# Nanobody designs against a bacterial four helix bundle protein

Target, a bacterial four helix bundle protein: MKTFRDLKVWQKAHQLVIGVYKITKKFPSEERFGLTSQIRRSAASIPTNIVEGFKRRSNKEFAYFLNIADSSLEETKYHLILALDLGNINQKEYDELDEICSEIGRMLCGLQAKLKANTVSST

Starting nanobody binder, numbered sequentially along the chain: QVQLQESGGGLVQPGGSLRLSCAASGSISSIFIMGWYRQTPGNQRELVATISSRGMTYYADSLKGRFTISRENAENTVYLQMNSLKPEDTAIYYCKYYIIGGDGRIKPYWGQGTQVTVSS

Modelled complex:
Amino acid sequence: MKTFRDLKVWQKAHQLVIGVYKITKKFPSEERFGLTSQIRRSAASIPTNIVEGFKRRSNKEFAYFLNIADSSLEETKYHLILALDLGNINQKEYDELDEICSEIGRMLCGLQAKLKANTVSST
Amino acid sequence: QVQLQESGGGLVQPGGSLRLSCAASGSISSIFIMGWYRQTPGNQRELVATISSRGMTYYADSLKGRFTISRENAENTVYLQMNSLKPEDTAIYYCKYYIIGGDGRIKPYWGQGTQVTVSS
């Protein structure tokens, strides 16, 4: 891999951010500094932390940033459920973004497991 | 199969307090979100409060800090502490859990509801 753009997990995270920005454009103005801001921030944090971890020289540091990305993914999934329950998105919109979230989660889990196995001897 | 059971409802005077609880039983994998909803006659269920597995909370604006949600993970139980109760809080209160299935999808499960009545 030459750049973070070659990472499939980053590509999916980027797709999620675009999707979140598209669906939140239609949220009520009273959510501008509430749910809209919160979900956009948590979604954008996912690919940001993947990029930060990718730049690190050690697998341990990379895994650390992937854990932060995973936490941001959890927060994004929570905000998506809130958006659905508050009526800001419909079930179809939720299902599409939730599937992307699930794919990212599986990729993060697999990559973290690979990196953890490679760092066990460092103790 | 997942079953949710609410308790703690009842009749209370204005200004009073109640603590609702909801316990889950059955084959339960990972619970992602626990929440409380309420419904008055002729209206749709409205969100009251949610709490995530990591402790993130949301409250409906109409509550003005009178309600507190909490969870006990060891018992798969969620609580709603309701203080300074008003007649407009009269409703059937439902718990709802979002549980992560084997396919990684998050699925909702509803409780049966418990009546809260606030009257003088």

All structures and effects described here were computational predictions, and none was measured experimentally.

## S30→R, F32→I and I33→L

The variant with S30→R, F32→I and I33→L in CDR1 showed a predicted loss in affinity against the starting sequence. Binder F32 had rested against target E74, K77, Y78 and I81, and I33 against the last two, while S30 had no stable contact. The variant could not be placed reliably on the target, so contacts could not explain the loss. The starting sequence remained the parent sequence.

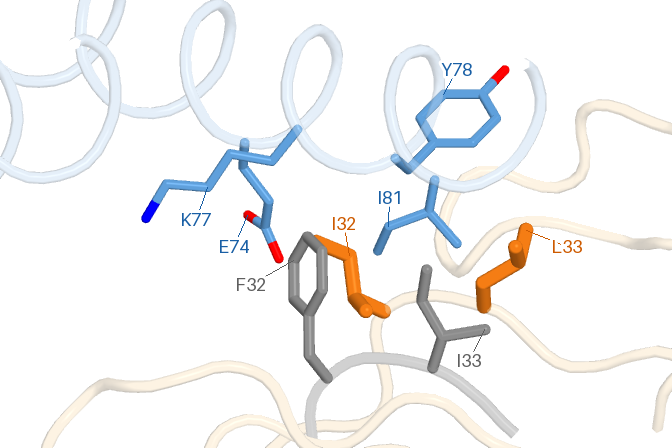
F32→I and I33→L near target E74, K77, Y78 and I81, with old side chains gray, new ones orange and target residues blue. Each close-up shows one of several predicted models, with close polar atoms joined by dashes; only those that persist from model to model count as bonds in the text.

## R54→T and M56→I

With R54→T and M56→I introduced in CDR2, predicted affinity fell sharply. Binder R54 had hydrogen-bonded to target S71 and touched E74, while M56 lay against target E75 and Y78. Threonine lacks the reach and charge that suit arginine to this acidic area, but without a dependable pose that explanation was tentative. Neither change was kept.

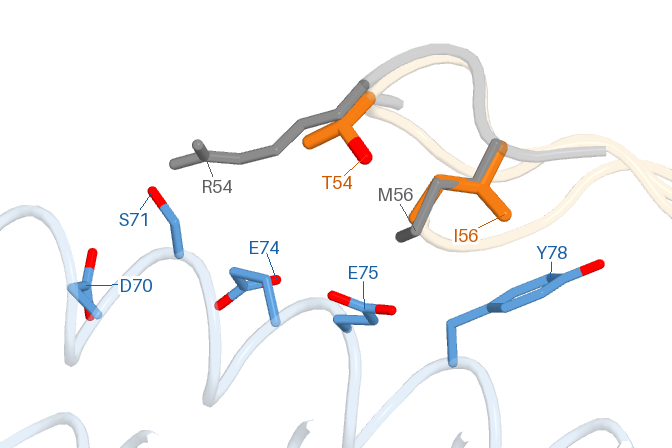
M56→I and R54→T with target D70, S71, E74, E75 and Y78.

## F32→I, I33→L and I106→T

Given F32→I, I33→L and I106→T, affinity was expected to increase greatly. Binder I32 and L33 touched the same target residues as their predecessors. In CDR3, I106 had only leaned on target I81, whereas T106 hydrogen-bonded to target K77 and D98, also engaging D98 through the backbone. Binder D103 gained a backbone hydrogen bond to target R106, and binder R105 reached target E99, although R54 lost its close fit against target E74.

The new hydroxyl plausibly helped settle CDR3 among charged residues, but its effect was not isolated from the CDR1 changes. This design became the parent sequence.

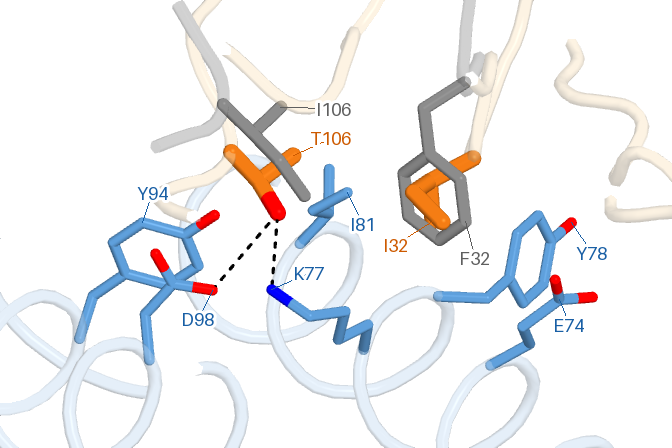
F32→I and I106→T with target E74, K77, Y78, I81, Y94 and D98.

## L33→Y, M56→Q and T106→I

The design carrying L33→Y, M56→Q and T106→I registered a predicted loss in affinity. Binder Y33 extended its contacts to target L82, but Q56 only grazed the surface that methionine had covered. I106 touched target K77 without threonine's hydrogen bonds. Binder D103 also lost its bond to target R106, and R105 its salt bridges to target D95 and D98, suggesting that the CDR3 contacts depended on one another. The parent sequence was retained.

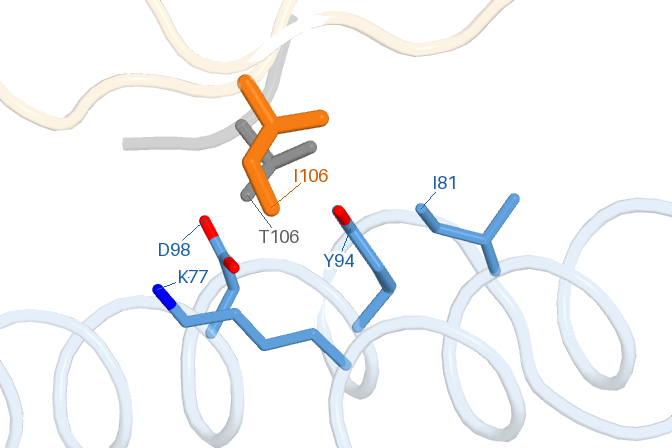
T106→I with target K77, I81, Y94 and D98.

## Y98→F and R105→L

Once Y98→F and R105→L were made in CDR3, modelled affinity dropped steeply. Binder F98 still met target I81 but lacked the hydroxyl that had bonded to target D85. Binder R105 had formed salt bridges with target D95, D98 and E99, whereas leucine merely lay against the latter two. Both changes removed polar partners from acidic residues, a likely reason for the loss, and both were discarded.

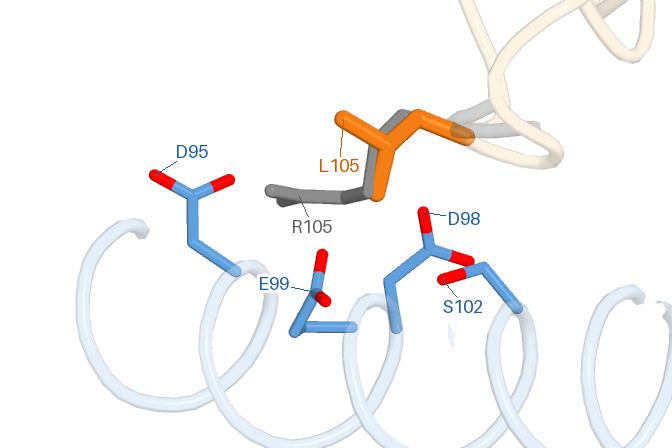
R105→L with target D95, D98, E99 and S102.

## I32→V, L33→I and T106→V

For I32→V, L33→I and T106→V, the expectation was a large decrease in affinity. The shorter binder V32 no longer reached target E74, while I33 kept leucine's partners. V106 touched target I81 but made no hydrogen bonds to K77 or D98, and binder R105 lost its salt bridge to target D95. Valine resembles threonine in shape, so the missing hydroxyl may have mattered, though the CDR1 changes could also have contributed. The parent sequence stood.

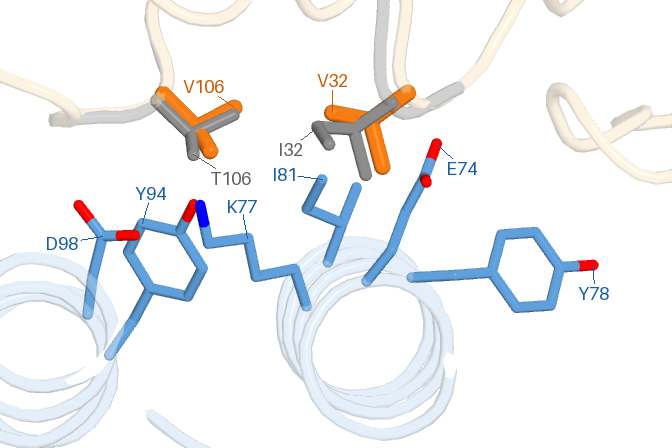
I32→V and T106→V with target E74, K77, Y78, I81, Y94 and D98.

## S52→P, R54→K and T106→N

The variant with S52→P, R54→K and T106→N showed a large predicted loss in affinity. Binder P52 stayed against target Y78, and N106 hydrogen-bonded to target K77, Y94 and D98. However, K54 lacked arginine's hydrogen bond to target S71 and its salt bridge to E74. Binder M56 came away from target E75 and Y78, and I32 from target I81. The polar contacts at position 106 apparently could not offset a poorer fit elsewhere, and nothing was carried forward.

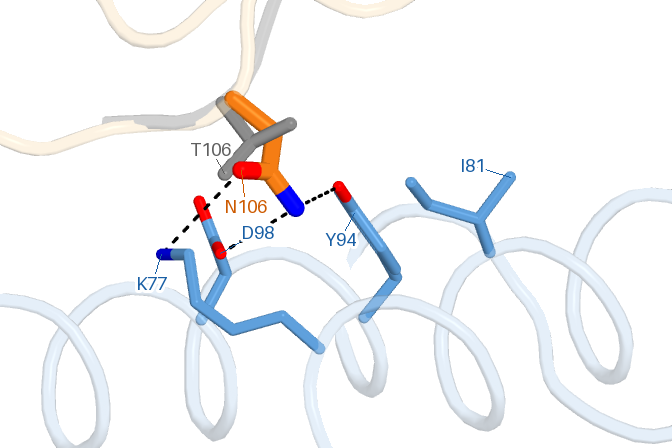
T106→N with target K77, I81, Y94 and D98.

## R54→P and R105→F

With R54→P and R105→F introduced, computed affinity fell a long way. Binder R54 had paired with target E74, and R105 with target D95, D98 and E99. Neither replacement held a stable contact, and the nanobody adopted a different pose. The arginines may therefore have helped fix its position on the acidic surface. Both stayed in the parent sequence.

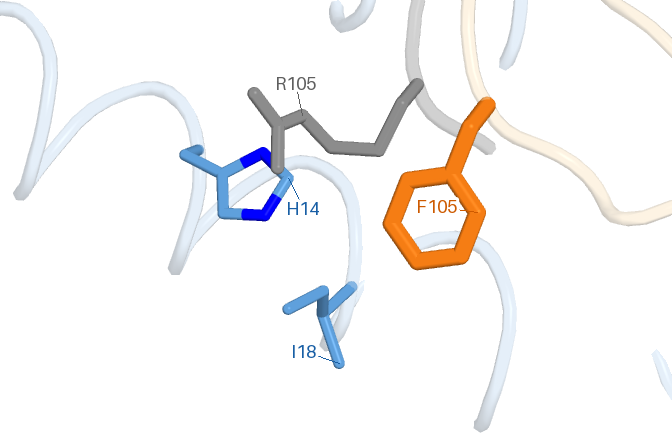
R105→F with target H14 and I18, the old binder laid onto the new pose.

## I51→D, T57→I and T106→H

Given I51→D, T57→I and T106→H, affinity was predicted to decrease greatly. Binder I51 and T57 in CDR2 had only brushed target Y78, while T106 had bonded to target K77 and D98. No trustworthy pose emerged, leaving the cause unresolved. Position 51 usually faces into a nanobody's core, where aspartate could disturb the fold, and histidine may have been too bulky at 106. The changes were dropped.

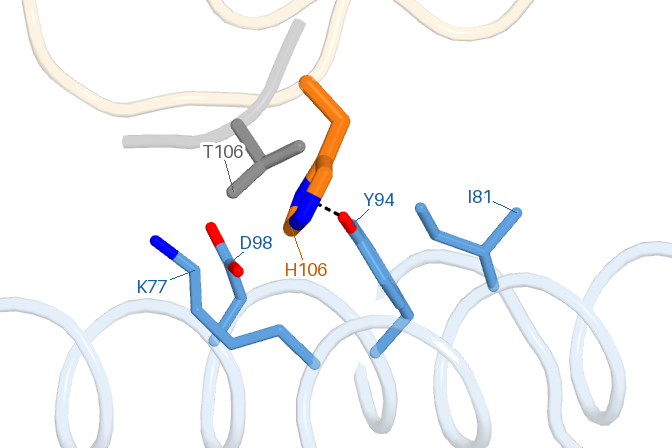
T106→H with target K77, I81, Y94 and D98.

## S52→T, Y59→L and R105→G

The combination of S52→T, Y59→L and R105→G gave a large predicted loss in affinity. Binder T52 remained against target Y78, and position 59 had no lasting contact before or after. G105 only skimmed target K77 and S102, with no side chain to replace arginine's salt bridges. The binder also lost the contact of I32 with target I81, the hydrogen bond of T50 to target Y78 and the salt bridge of K96 to target D85. Removing the arginine may have loosened the wider interface. The parent sequence was unchanged.

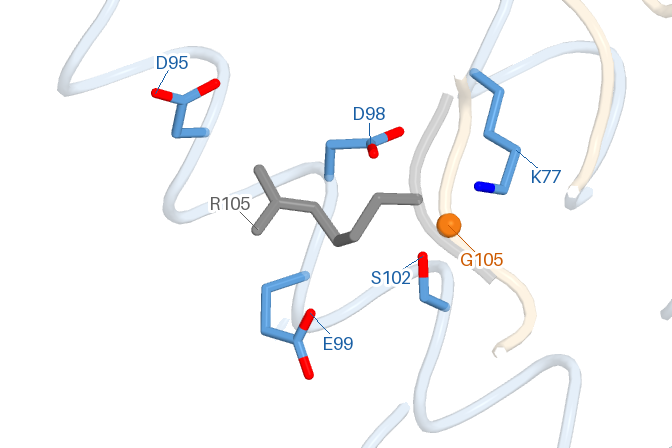
R105→G with target K77, D95, D98, E99 and S102.

## S30→R and I100→E

After S30→R in CDR1 and I100→E in CDR3, predicted affinity rose. Neither original residue had held a stable contact. Binder R30 now formed salt bridges with target D70 and E74, and E100 with target K77, while T106 lost its side-chain hydrogen bond to target D98.

Each change placed an opposite charge beside a charged target residue, which probably explained the gain, although their shares were not separated. S30→R had also appeared in the first design, which lacked T106 and E100, so its value may have depended on context. This design became the parent sequence.

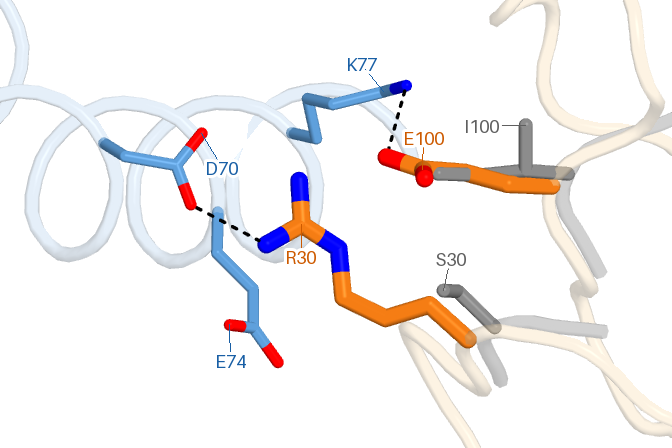
S30→R and I100→E with target D70, E74 and K77.

## L33→I and Y58→N

For L33→I and Y58→N, a steep decrease in affinity was expected. Binder I33 still touched target Y78 and I81. In CDR2, Y58 had spanned target L82 and L86, but the smaller, polar asparagine reached only L82. Binder I32 gained contact with target E74, while R30, framework L47 and T50 lost their close fit against target E74, L86 and Y78, respectively. Poorer coverage of the leucines was a plausible cause, though L33→I could not be excluded. Neither change was kept.

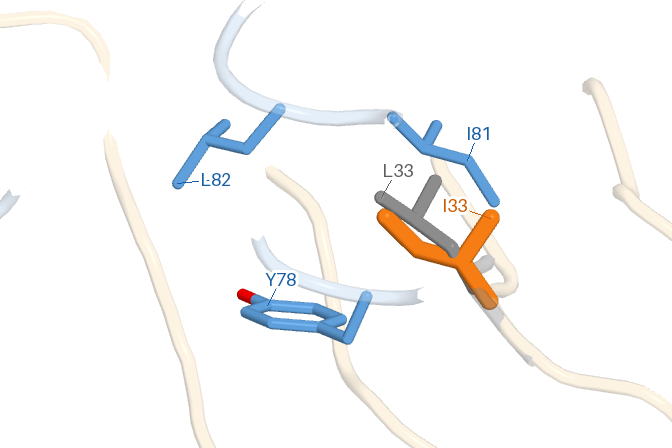
L33→I with target Y78, I81 and L82.

## I32→S, S52→V and Y58→L

The variant with I32→S, S52→V and Y58→L showed a large modelled loss in affinity. In the parent sequence, I32 had covered target K77, Y78 and I81, S52 had adjoined target Y78, and Y58 had covered target L82 and L86. The variant's placement was uncertain, so reduced coverage of this largely nonpolar strip was only a possible explanation. It was set aside.

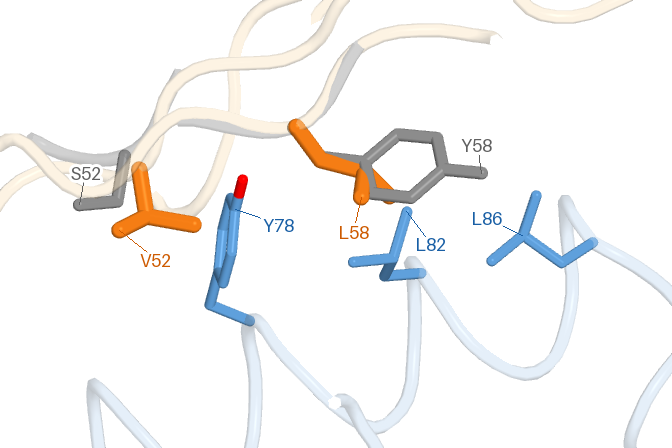
Y58→L and S52→V with target Y78, L82 and L86, the variant laid onto the earlier design's pose.

## I32→K, T50→I and R105→N

With I32→K, T50→I and R105→N introduced, predicted affinity fell heavily. The changes put a positive charge near target K77, removed the CDR2 hydroxyl that had bonded to target Y78, and neutralized the residue facing target D95, D98 and E99. Any of these could have been costly, but no reliable pose was available to distinguish them. The parent sequence was retained.

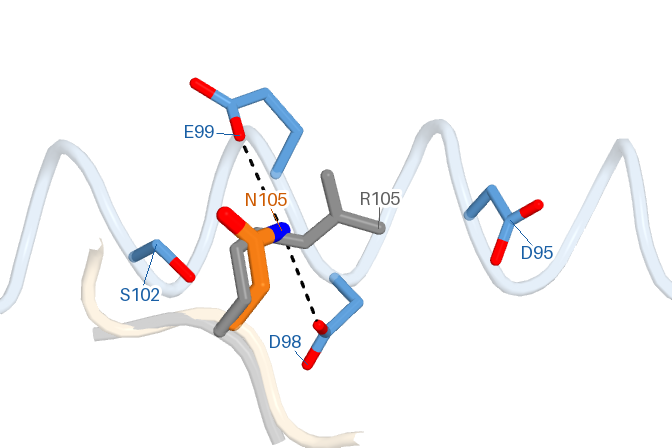
R105→N with target D95, D98, E99 and S102.

## R30→G, I32→A and L33→I

Given R30→G, I32→A and L33→I, affinity was expected to decrease greatly. Glycine could not reproduce the salt bridges from binder R30 to target D70 and E74, and alanine offered less surface than I32 to target Y78 and I81. CDR1 may have lost much of its hold, although this remained an inference because the variant had no convincing pose. The changes were discarded.

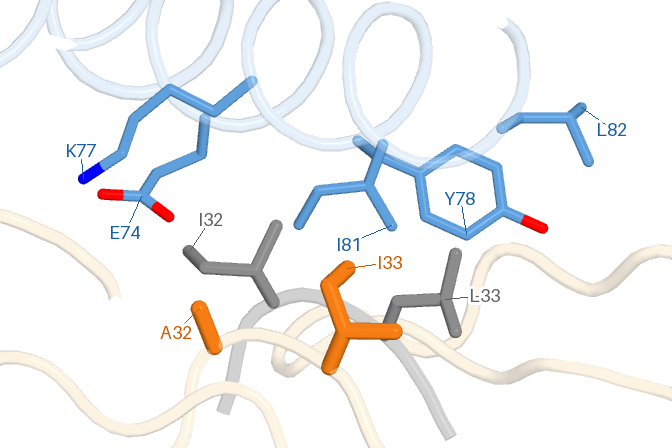
L33→I and I32→A with target E74, K77, Y78, I81 and L82.

## L33→K, M56→L and T106→S

The design carrying L33→K, M56→L and T106→S registered a predicted loss in affinity. Binder K33 kept leucine's contacts and formed a salt bridge with target D85, but K96 lost its own, so the charge pair was effectively exchanged. L56 still touched target E75 and Y78, without the backbone bond to Y78. S106 kept a backbone bond to target D98 but lost the bonds to K77 and Y94, so a hydroxyl alone seemed insufficient there. Binder L47 also left target L86. The parent sequence stood.

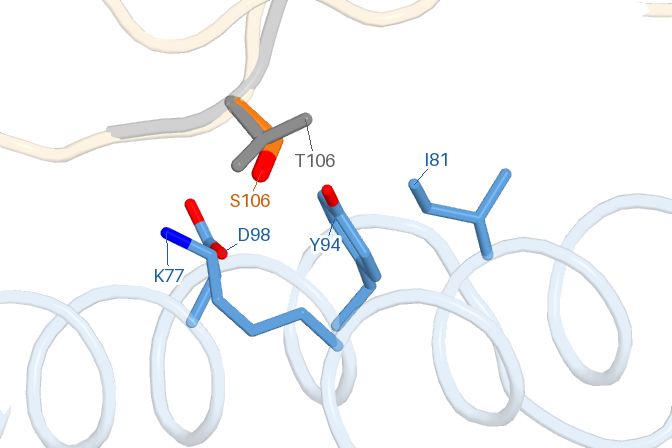
T106→S with target K77, I81, Y94 and D98.

## T50→R, T57→V and Y98→W

Once T50→R, T57→V and Y98→W were made, computed affinity dropped sharply. Binder R50 gave up threonine's hydrogen bond to target Y78, instead lying along target I81 and L82 and forming a salt bridge with D85. V57 and W98 kept their predecessors' contacts. Binder I32 shifted off target Y78 and I81 toward E74, where R30 fitted less closely. The larger side chains may have crowded the center of the interface, and none of the changes was kept.

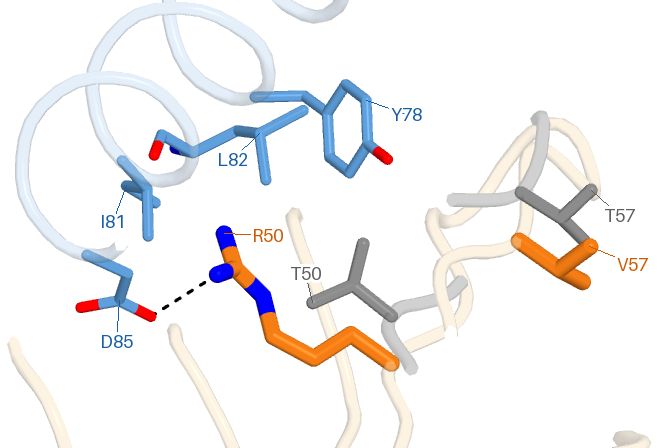
T50→R and T57→V with target Y78, I81, L82 and D85.

## L33→F, S53→R and M56→I

For L33→F, S53→R and M56→I, affinity was predicted to stay about the same. Binder F33 added contact with target L82, R53 turned serine's hydrogen bond with target E74 into a salt bridge, and I56 added target H79. Binder I32 reached target E74, while T106 exchanged its side-chain bond to target K77 for bonds to Y94 and D98. These contacts brought no clear net benefit, so the parent sequence was retained. Tolerance of M56→I here suggested that R54→T had been the costlier change in the second design.

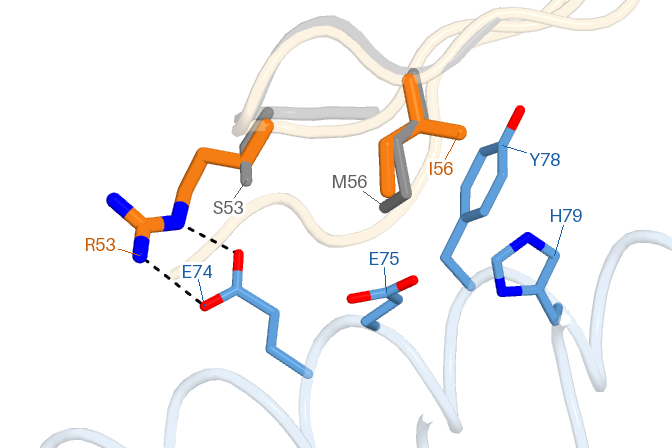
M56→I and S53→R with target E74, E75, Y78 and H79.

## The final sequence and what the predictions favored

The best design carried S30→R, F32→I, I33→L, I100→E and I106→T. Its interface was modelled with confidence, and its predicted affinity was far above that of the starting binder.

Final sequence: QVQLQESGGGLVQPGGSLRLSCAASGSISRIILMGWYRQTPGNQRELVATISSRGMTYYADSLKGRFTISRENAENTVYLQMNSLKPEDTAIYYCKYYIEGGDGRTKPYWGQGTQVTVSS

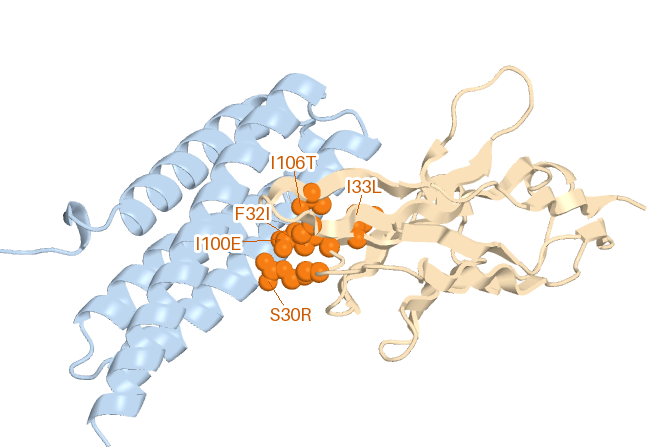
The whole final complex, with the target pale blue, the binder pale orange and the side chains that differ from the start as orange spheres.

The predictions favored close, mostly nonpolar coverage of the helical strip formed by target Y78, I81, L82 and L86. Binder I32, L33, L47, M56, Y58 and Y98 supplied it, with the small T50 and S52 beside target Y78. Phenylalanine at 33 and isoleucine at 56 were tolerated in one combination.

Around that strip, the predictions favored complementary charges: binder R30 facing target D70 and E74, R54 facing target E74, K96 facing target D85, E100 facing target K77, and R105 facing target D95, D98 and E99. Binder Y37 also hydrogen-bonded to target D85. Position 106 was best served by threonine, hydrogen-bonding to target K77 and, through the backbone, to Y94 and D98.

Because changes were always made in groups, evidence on single positions was indirect. Even so, the predictions argued against replacing R54, R105 or T106, shrinking I32 or Y58, crowding position 50, or adding salt bridges that displaced existing contacts.